# Fitting an antibody around a tyrosine on a Streptomyces Mrr domain

A tyrosine on a surface loop, flanked by a proline and a leucine, sat at the center of this binding site. It belonged to the target, a restriction endonuclease type IV Mrr domain-containing protein from Streptomyces, and the sequence used may represent just one domain. The binder was an antibody Fv, made of a heavy-chain and a light-chain variable domain. All structures and binding effects described here came from computation, and none was measured.

Target sequence: MRARGGVIENPASSSKTMNALLRREGCTNVTVQGGHGDRGIDVSGLTSDGRRLVVQCKRFAPYLNITSPDMQKFVGAAKVLHSAEVALFVATCPFTSEALHIAAETGITVVHRGLLEQWSAGEPLEVLQ

Starting antibody: VH: QVQLQESGPGLVKPSETLSLTCTVSGFSIKNYNWHWVRQAPGKGLEWLGVINMLEDTYYNTPFTSRLTISVDTSKNQFSLKLSSVTAADTAVYYCAREDDNVLLHWGQGTLVTVSS VL: EIVLTQSPDFQSVTPKEKVTITCRASQSVGSRLHWYQQKPDQSPKLLIKHASTLESGIPSRFSGSGSGTDFTLTINSLEAEDAATYYCQQNGGTSPTFGQGTKLEIK

Residues are numbered sequentially along each chain, without an antibody numbering scheme. In the starting model, both antibody chains gathered around the tyrosine, target Y63, and its loop from P62 to N65. The second heavy-chain binding loop, CDR-H2, also reached a neighboring patch formed by target P94 and R113. Each mutant was made from the best design so far, the incumbent, and compared with it.

## Heavy-chain N33D and light-chain P96E

The first mutant introduced two acidic side chains. Heavy-chain N33, in CDR-H1, had formed a hydrogen bond with target N65, while light-chain P96, in CDR-L3, had rested against target Y63.

The pair was computed to be unfavorable and was dropped. The model could not place this mutant reliably, so its contacts were unknown. Burying charges beside an uncharged loop was a plausible cost, though either substitution could have been responsible.

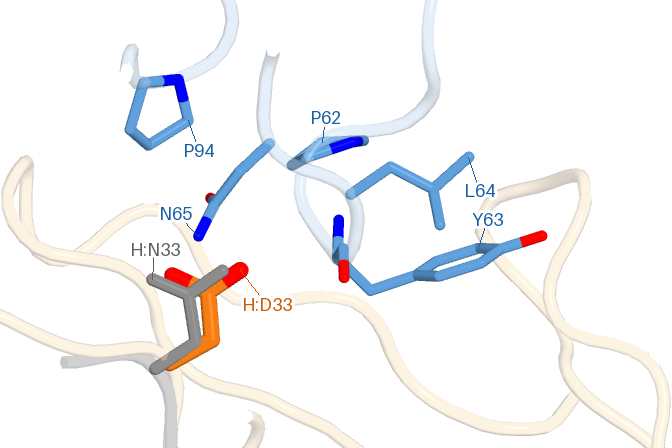
Heavy-chain N33D laid onto the earlier design's pose, with the old side chain in gray, the new one in orange and target P62, Y63, L64, N65 and P94 in blue. Each close-up shows one of several predicted models, with close polar atoms joined by dashes; only those that persist from model to model count as bonds in the text.

## Light-chain N91T

In CDR-L3, light-chain N91 lay against target Y63 and L64. N91T exchanged its amide for a shorter, branched side chain with a hydroxyl.

By the model, this mutant was less likely to bind, and the starting design remained the incumbent. No dependable structure of the complex emerged. Since both residues are polar, the position may have depended on the particular shape or reach of asparagine.

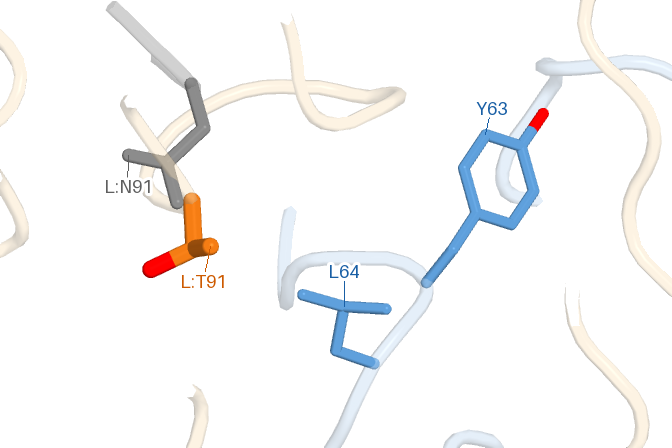
Light-chain N91T beside target Y63 and L64.

## Light-chain G93V

Light-chain G93, also in CDR-L3, made a backbone hydrogen bond with target Y63. G93V added a branched hydrocarbon side chain where there had been none.

The substitution was predicted to impair binding and was discarded. The bound arrangement was uncertain, but glycine allows backbone angles that valine resists. Valine may have distorted the turn that presented the hydrogen bond, or simply crowded the tyrosine.

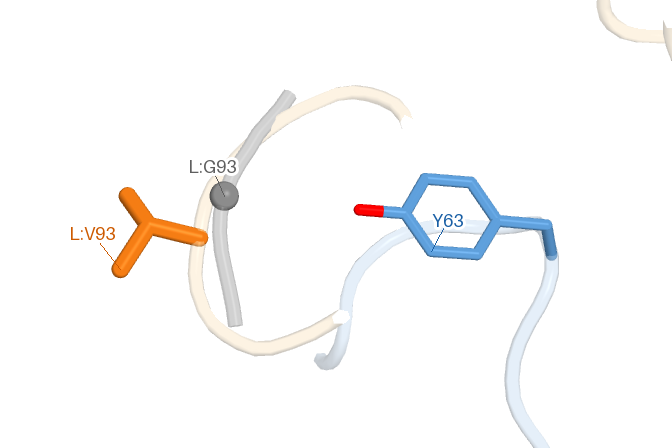
Light-chain G93V with target Y63.

## Heavy-chain V50T

Heavy-chain V50, in CDR-H2, made nonpolar contact with target Y63. V50T kept nearly the same shape while replacing a methyl group with a hydroxyl.

This change was computed to be unfavorable, so valine stayed. The model offered no trustworthy geometry to inspect. With size almost unchanged, polarity was the likeliest cause: a hydroxyl gives up water on burial and needs a new partner to repay that cost.

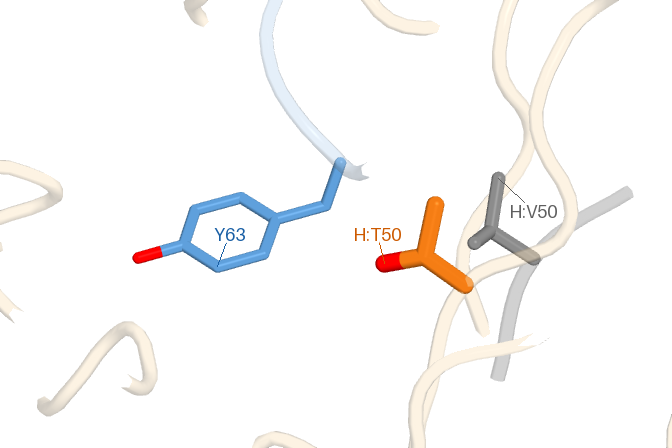
Heavy-chain V50T next to target Y63.

## Heavy-chain L54M and light-chain N91D

Heavy-chain L54, in CDR-H2, leaned on target P94 and R113, and L54M made it longer and more flexible. Light-chain N91D put a negative charge on the residue touching target Y63 and L64.

Together they were predicted to impair binding, and neither was kept. The mutant's position on the target was unresolved. Aspartate may have been poorly suited to its aromatic and aliphatic neighbors, but its effect could not be separated from that of methionine.

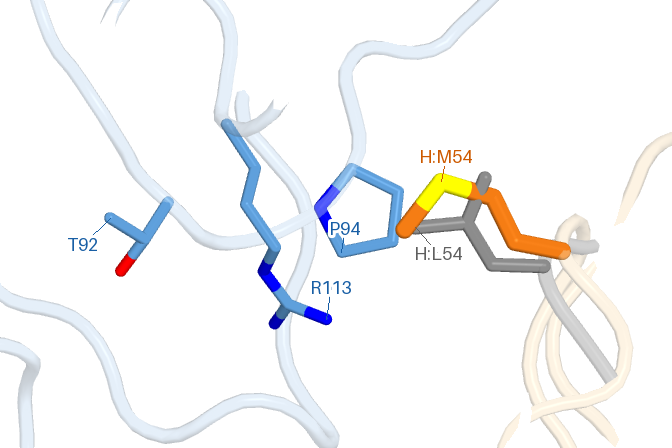
Heavy-chain L54M near target T92, P94 and R113.

## Heavy-chain L54Y and light-chain T94K

Heavy-chain L54Y replaced the same leucine, against target P94 and R113, with an aromatic residue. Light-chain T94K changed a CDR-L3 residue that only grazed target Y63.

The mutant was more likely to bind, by the model, and became the incumbent with both substitutions. Heavy-chain Y54 retained the leucine's contacts and also reached target C93, while light-chain K94 stayed at the fringe. Aromatic rings often sit well against proline and arginine, which made the tyrosine the more plausible contributor, although neither substitution was tested alone.

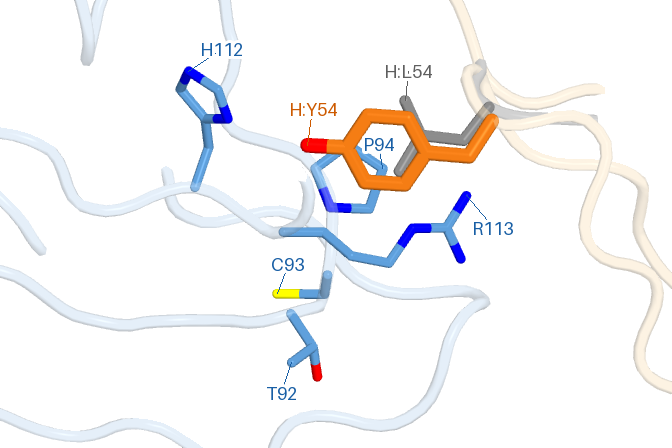
Heavy-chain L54Y with target T92, C93, P94, H112 and R113.

## Light-chain R32N and P96V

Light-chain R32, in CDR-L1, lay along target L64, and R32N shortened it and removed its charge. Light-chain P96V replaced the proline ring that touched target Y63.

The combination was computed to be strongly unfavorable, leaving the incumbent in place. No reliable binding mode was found. Asparagine may have been too short to cover the target leucine, and losing proline may have loosened CDR-L3. Both mutants lacking that proline had fared poorly, but each carried a second substitution.

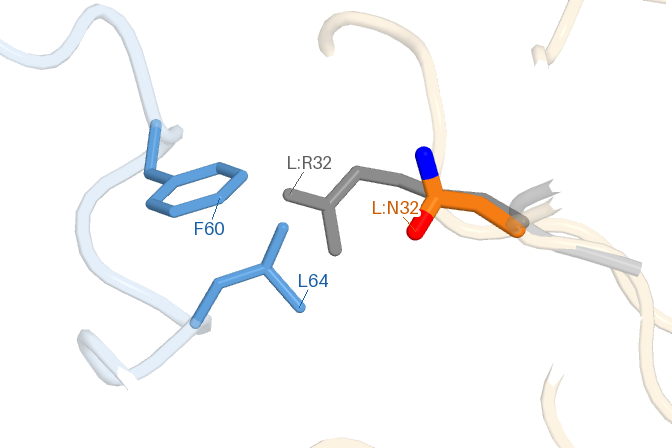
Light-chain R32N near target F60 and L64.

## Heavy-chain Y54L and D56S

Heavy-chain Y54L restored leucine where tyrosine had contacted target C93, P94 and R113. Nearby in CDR-H2, D56S replaced the aspartate that formed a salt bridge with target R113.

Binding was predicted to be greatly impaired, and the mutant was set aside. Its contacts could not be assigned, although serine cannot supply a salt bridge. Both substitutions altered partners of the same arginine, so the loss may have reflected weaker charge pairing, less aromatic cover or both.

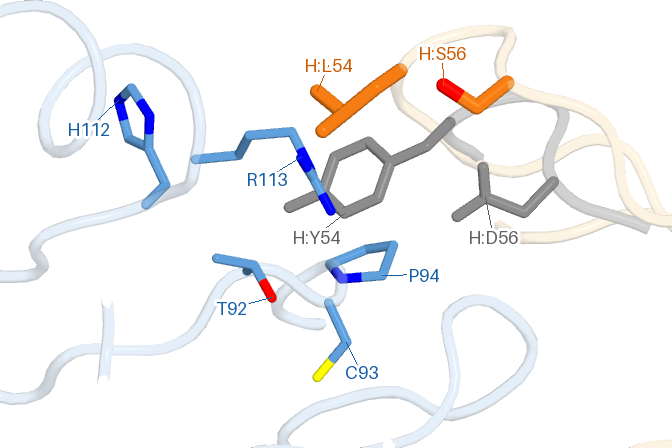
Heavy-chain Y54L and D56S with target T92, C93, P94, H112 and R113.

## Light-chain S95T

Light-chain S95, in CDR-L3, made only glancing contact with target Y63. S95T added a methyl group and kept the hydroxyl.

Predicted binding was essentially unchanged, and the incumbent kept its serine. Threonine likewise only brushed the target tyrosine, suggesting that the extra methyl had little to gain or disturb.

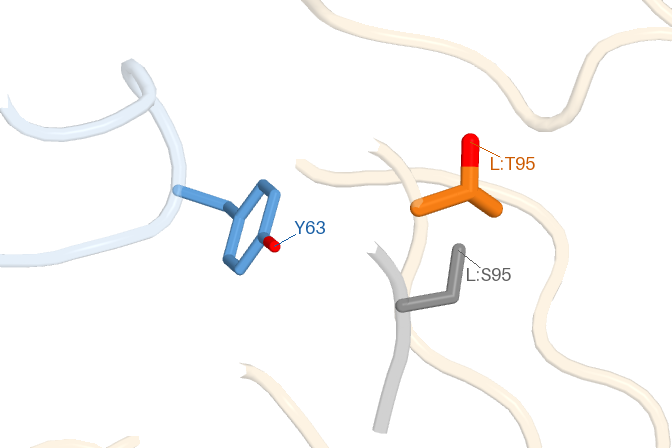
Light-chain S95T beside target Y63.

## Heavy-chain N52V and Y54V

Heavy-chain N52, in CDR-H2, formed a hydrogen bond to the backbone of target P62 and touched target P94. Heavy-chain Y54 covered target C93, P94 and R113. This mutant turned both antibody residues into valine.

By the model it was far less likely to bind, and it was not carried forward. The complex was too uncertain to interpret directly. Valine has neither an amide for hydrogen bonding nor the reach of an aromatic ring, and either deficit could have mattered.

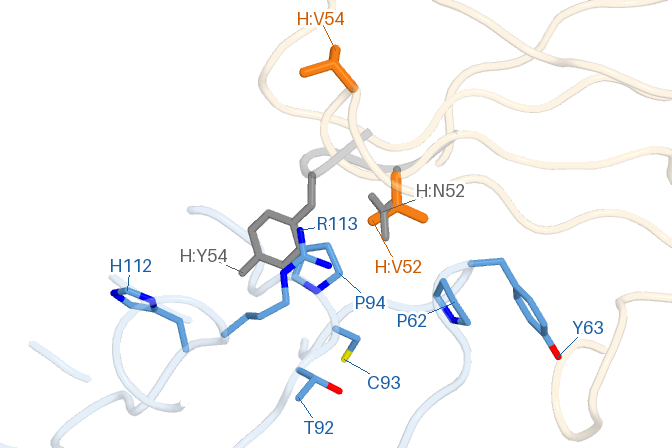
Heavy-chain N52V and Y54V laid onto the earlier design's pose, with target residues including P62, C93, P94 and R113.

## Heavy-chain V50M and light-chain N91Y

These substitutions enlarged two neighbors of target Y63. Heavy-chain V50 had touched that tyrosine, and light-chain N91 had touched both it and target L64.

The pair was computed to be highly unfavorable, so the incumbent stood. The model did not settle on a convincing complex. Crowding around the target tyrosine was a reasonable guess. Alongside the earlier substitutions at these positions, the result suggested a pocket sensitive to both shape and polarity.

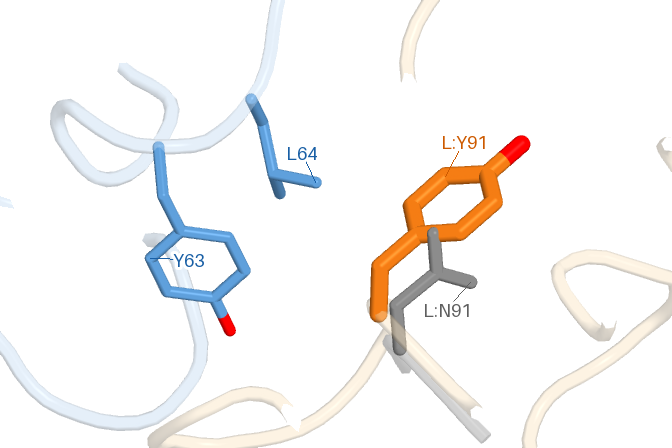
Light-chain N91Y with target Y63 and L64.

## Heavy-chain E98Q

In the incumbent, heavy-chain E98 of CDR-H3 formed a hydrogen bond with target N65. E98Q replaced its carboxylate with a neutral amide of nearly the same size.

This single substitution was predicted to improve binding greatly, and the mutant became the incumbent. Heavy-chain Q98 now bonded to the backbone of target Y63 instead. Glutamine can donate a hydrogen bond to a backbone carbonyl, which charged glutamate cannot, and it is less costly to bury. Either property could have explained the gain beside this uncharged loop.

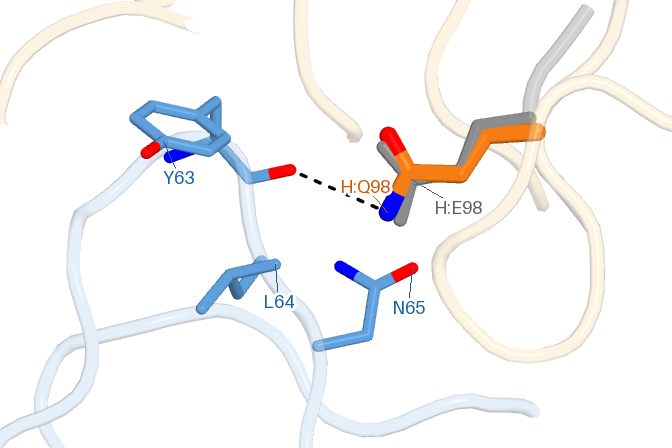
Heavy-chain E98Q with target Y63, L64 and N65.

## Heavy-chain W34L and Y58F

Heavy-chain W34L shrank a CDR-H1 residue that had no consistent contact with the target. Heavy-chain Y58F removed the hydroxyl from a CDR-H2 ring that, in the incumbent, touched target G6 and Y63.

The pair was computed to be favorable, and both substitutions entered the incumbent. Heavy-chain F58 rested on target P62, while L34 still had no regular partner on the target. The less polar ring may have suited the proline, or the leucine may have adjusted the antibody's loops indirectly. The contacts could not distinguish these explanations.

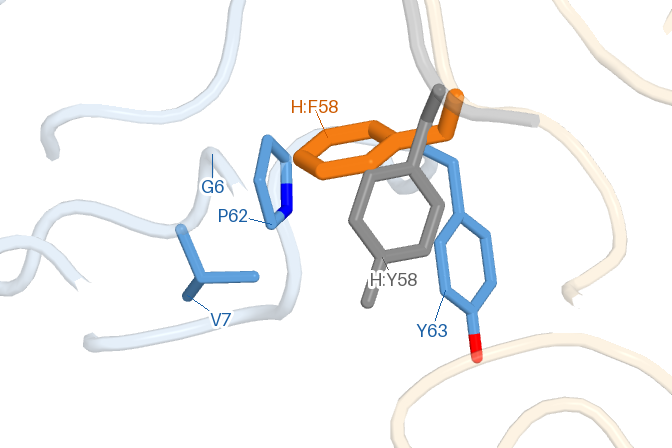
Heavy-chain Y58F near target G6, V7, P62 and Y63.

## Heavy-chain K30S and M53K

Heavy-chain K30S removed a charge from a CDR-H1 position without lasting target contact. Heavy-chain M53K added one in CDR-H2, where methionine had lain against target P94.

The mutant was less likely to bind, by the model, and was rejected. Heavy-chain S30 made no persistent contact, while K53 still touched target P94 and gained a hydrogen bond to the backbone of target F95. Those contacts did not explain the decline. Partly burying lysine may have cost more than the bond returned, though K30S could also have contributed.

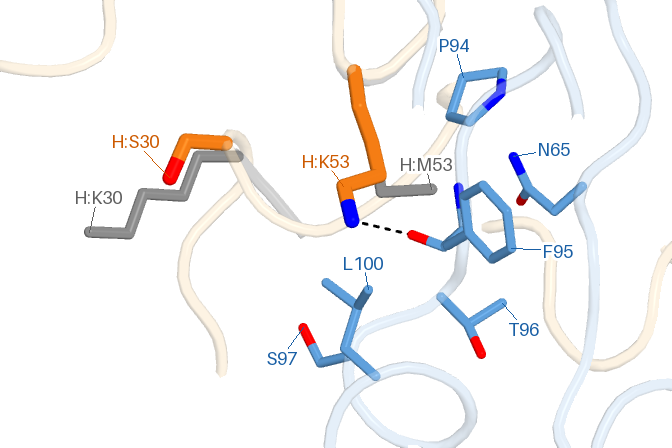
Heavy-chain M53K and K30S with target residues including N65, P94, F95 and T96.

## The resulting antibody

The best design overall carried heavy-chain W34L, L54Y, Y58F and E98Q together with light-chain T94K. By the model, it was far more likely to bind than the starting antibody, and its interface was predicted with confidence.

Final antibody: VH: QVQLQESGPGLVKPSETLSLTCTVSGFSIKNYNLHWVRQAPGKGLEWLGVINMYEDTFYNTPFTSRLTISVDTSKNQFSLKLSSVTAADTAVYYCARQDDNVLLHWGQGTLVTVSS VL: EIVLTQSPDFQSVTPKEKVTITCRASQSVGSRLHWYQQKPDQSPKLLIKHASTLESGIPSRFSGSGSGTDFTLTINSLEAEDAATYYCQQNGGKSPTFGQGTKLEIK

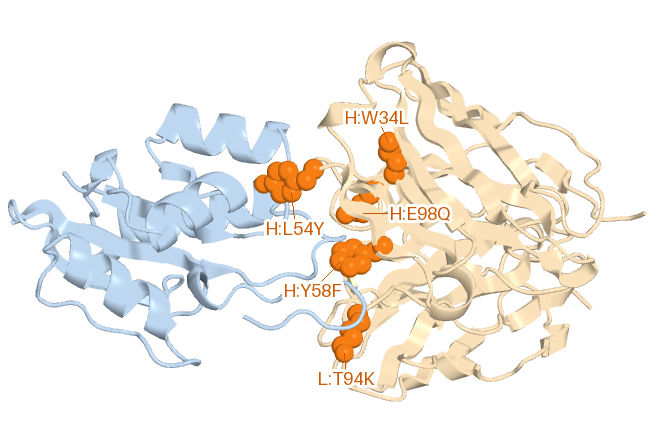
The whole final complex, with the target in pale blue, the antibody in pale orange and the side chains that differ from the start as orange spheres.

## What the predictions favored for this target

Along the target loop from P62 to N65, the predictions favored neutral hydrogen-bonding side chains, many directed at the backbone. Heavy-chain N52 bonded to the backbone of target P62, heavy-chain N33 and Q98 to that of target Y63, and heavy-chain N101 to that of target N65. Heavy-chain N33 also bonded to target N65. The clearest single lesson was the preference for glutamine over glutamate at heavy-chain position 98.

Around target Y63, single substitutions supported keeping a small nonpolar valine at heavy-chain position 50, asparagine at light-chain position 91 and glycine at light-chain position 93. Light-chain P96 completed that pocket, and light-chain R32 covered target L64, although these two were only changed in pairs.

Elsewhere, the favored design placed nonpolar or aromatic surfaces on the target's prolines, with heavy-chain F58 against target P62 and heavy-chain M53 and Y54 against target P94. Target R113 met both heavy-chain Y54 and the negative charge of heavy-chain D56. These preferences also rested on paired substitutions.

The predictions argued against adding acidic or bulky residues around target Y63, trimming the partners of target R113 and, more tentatively, placing lysine against target P94.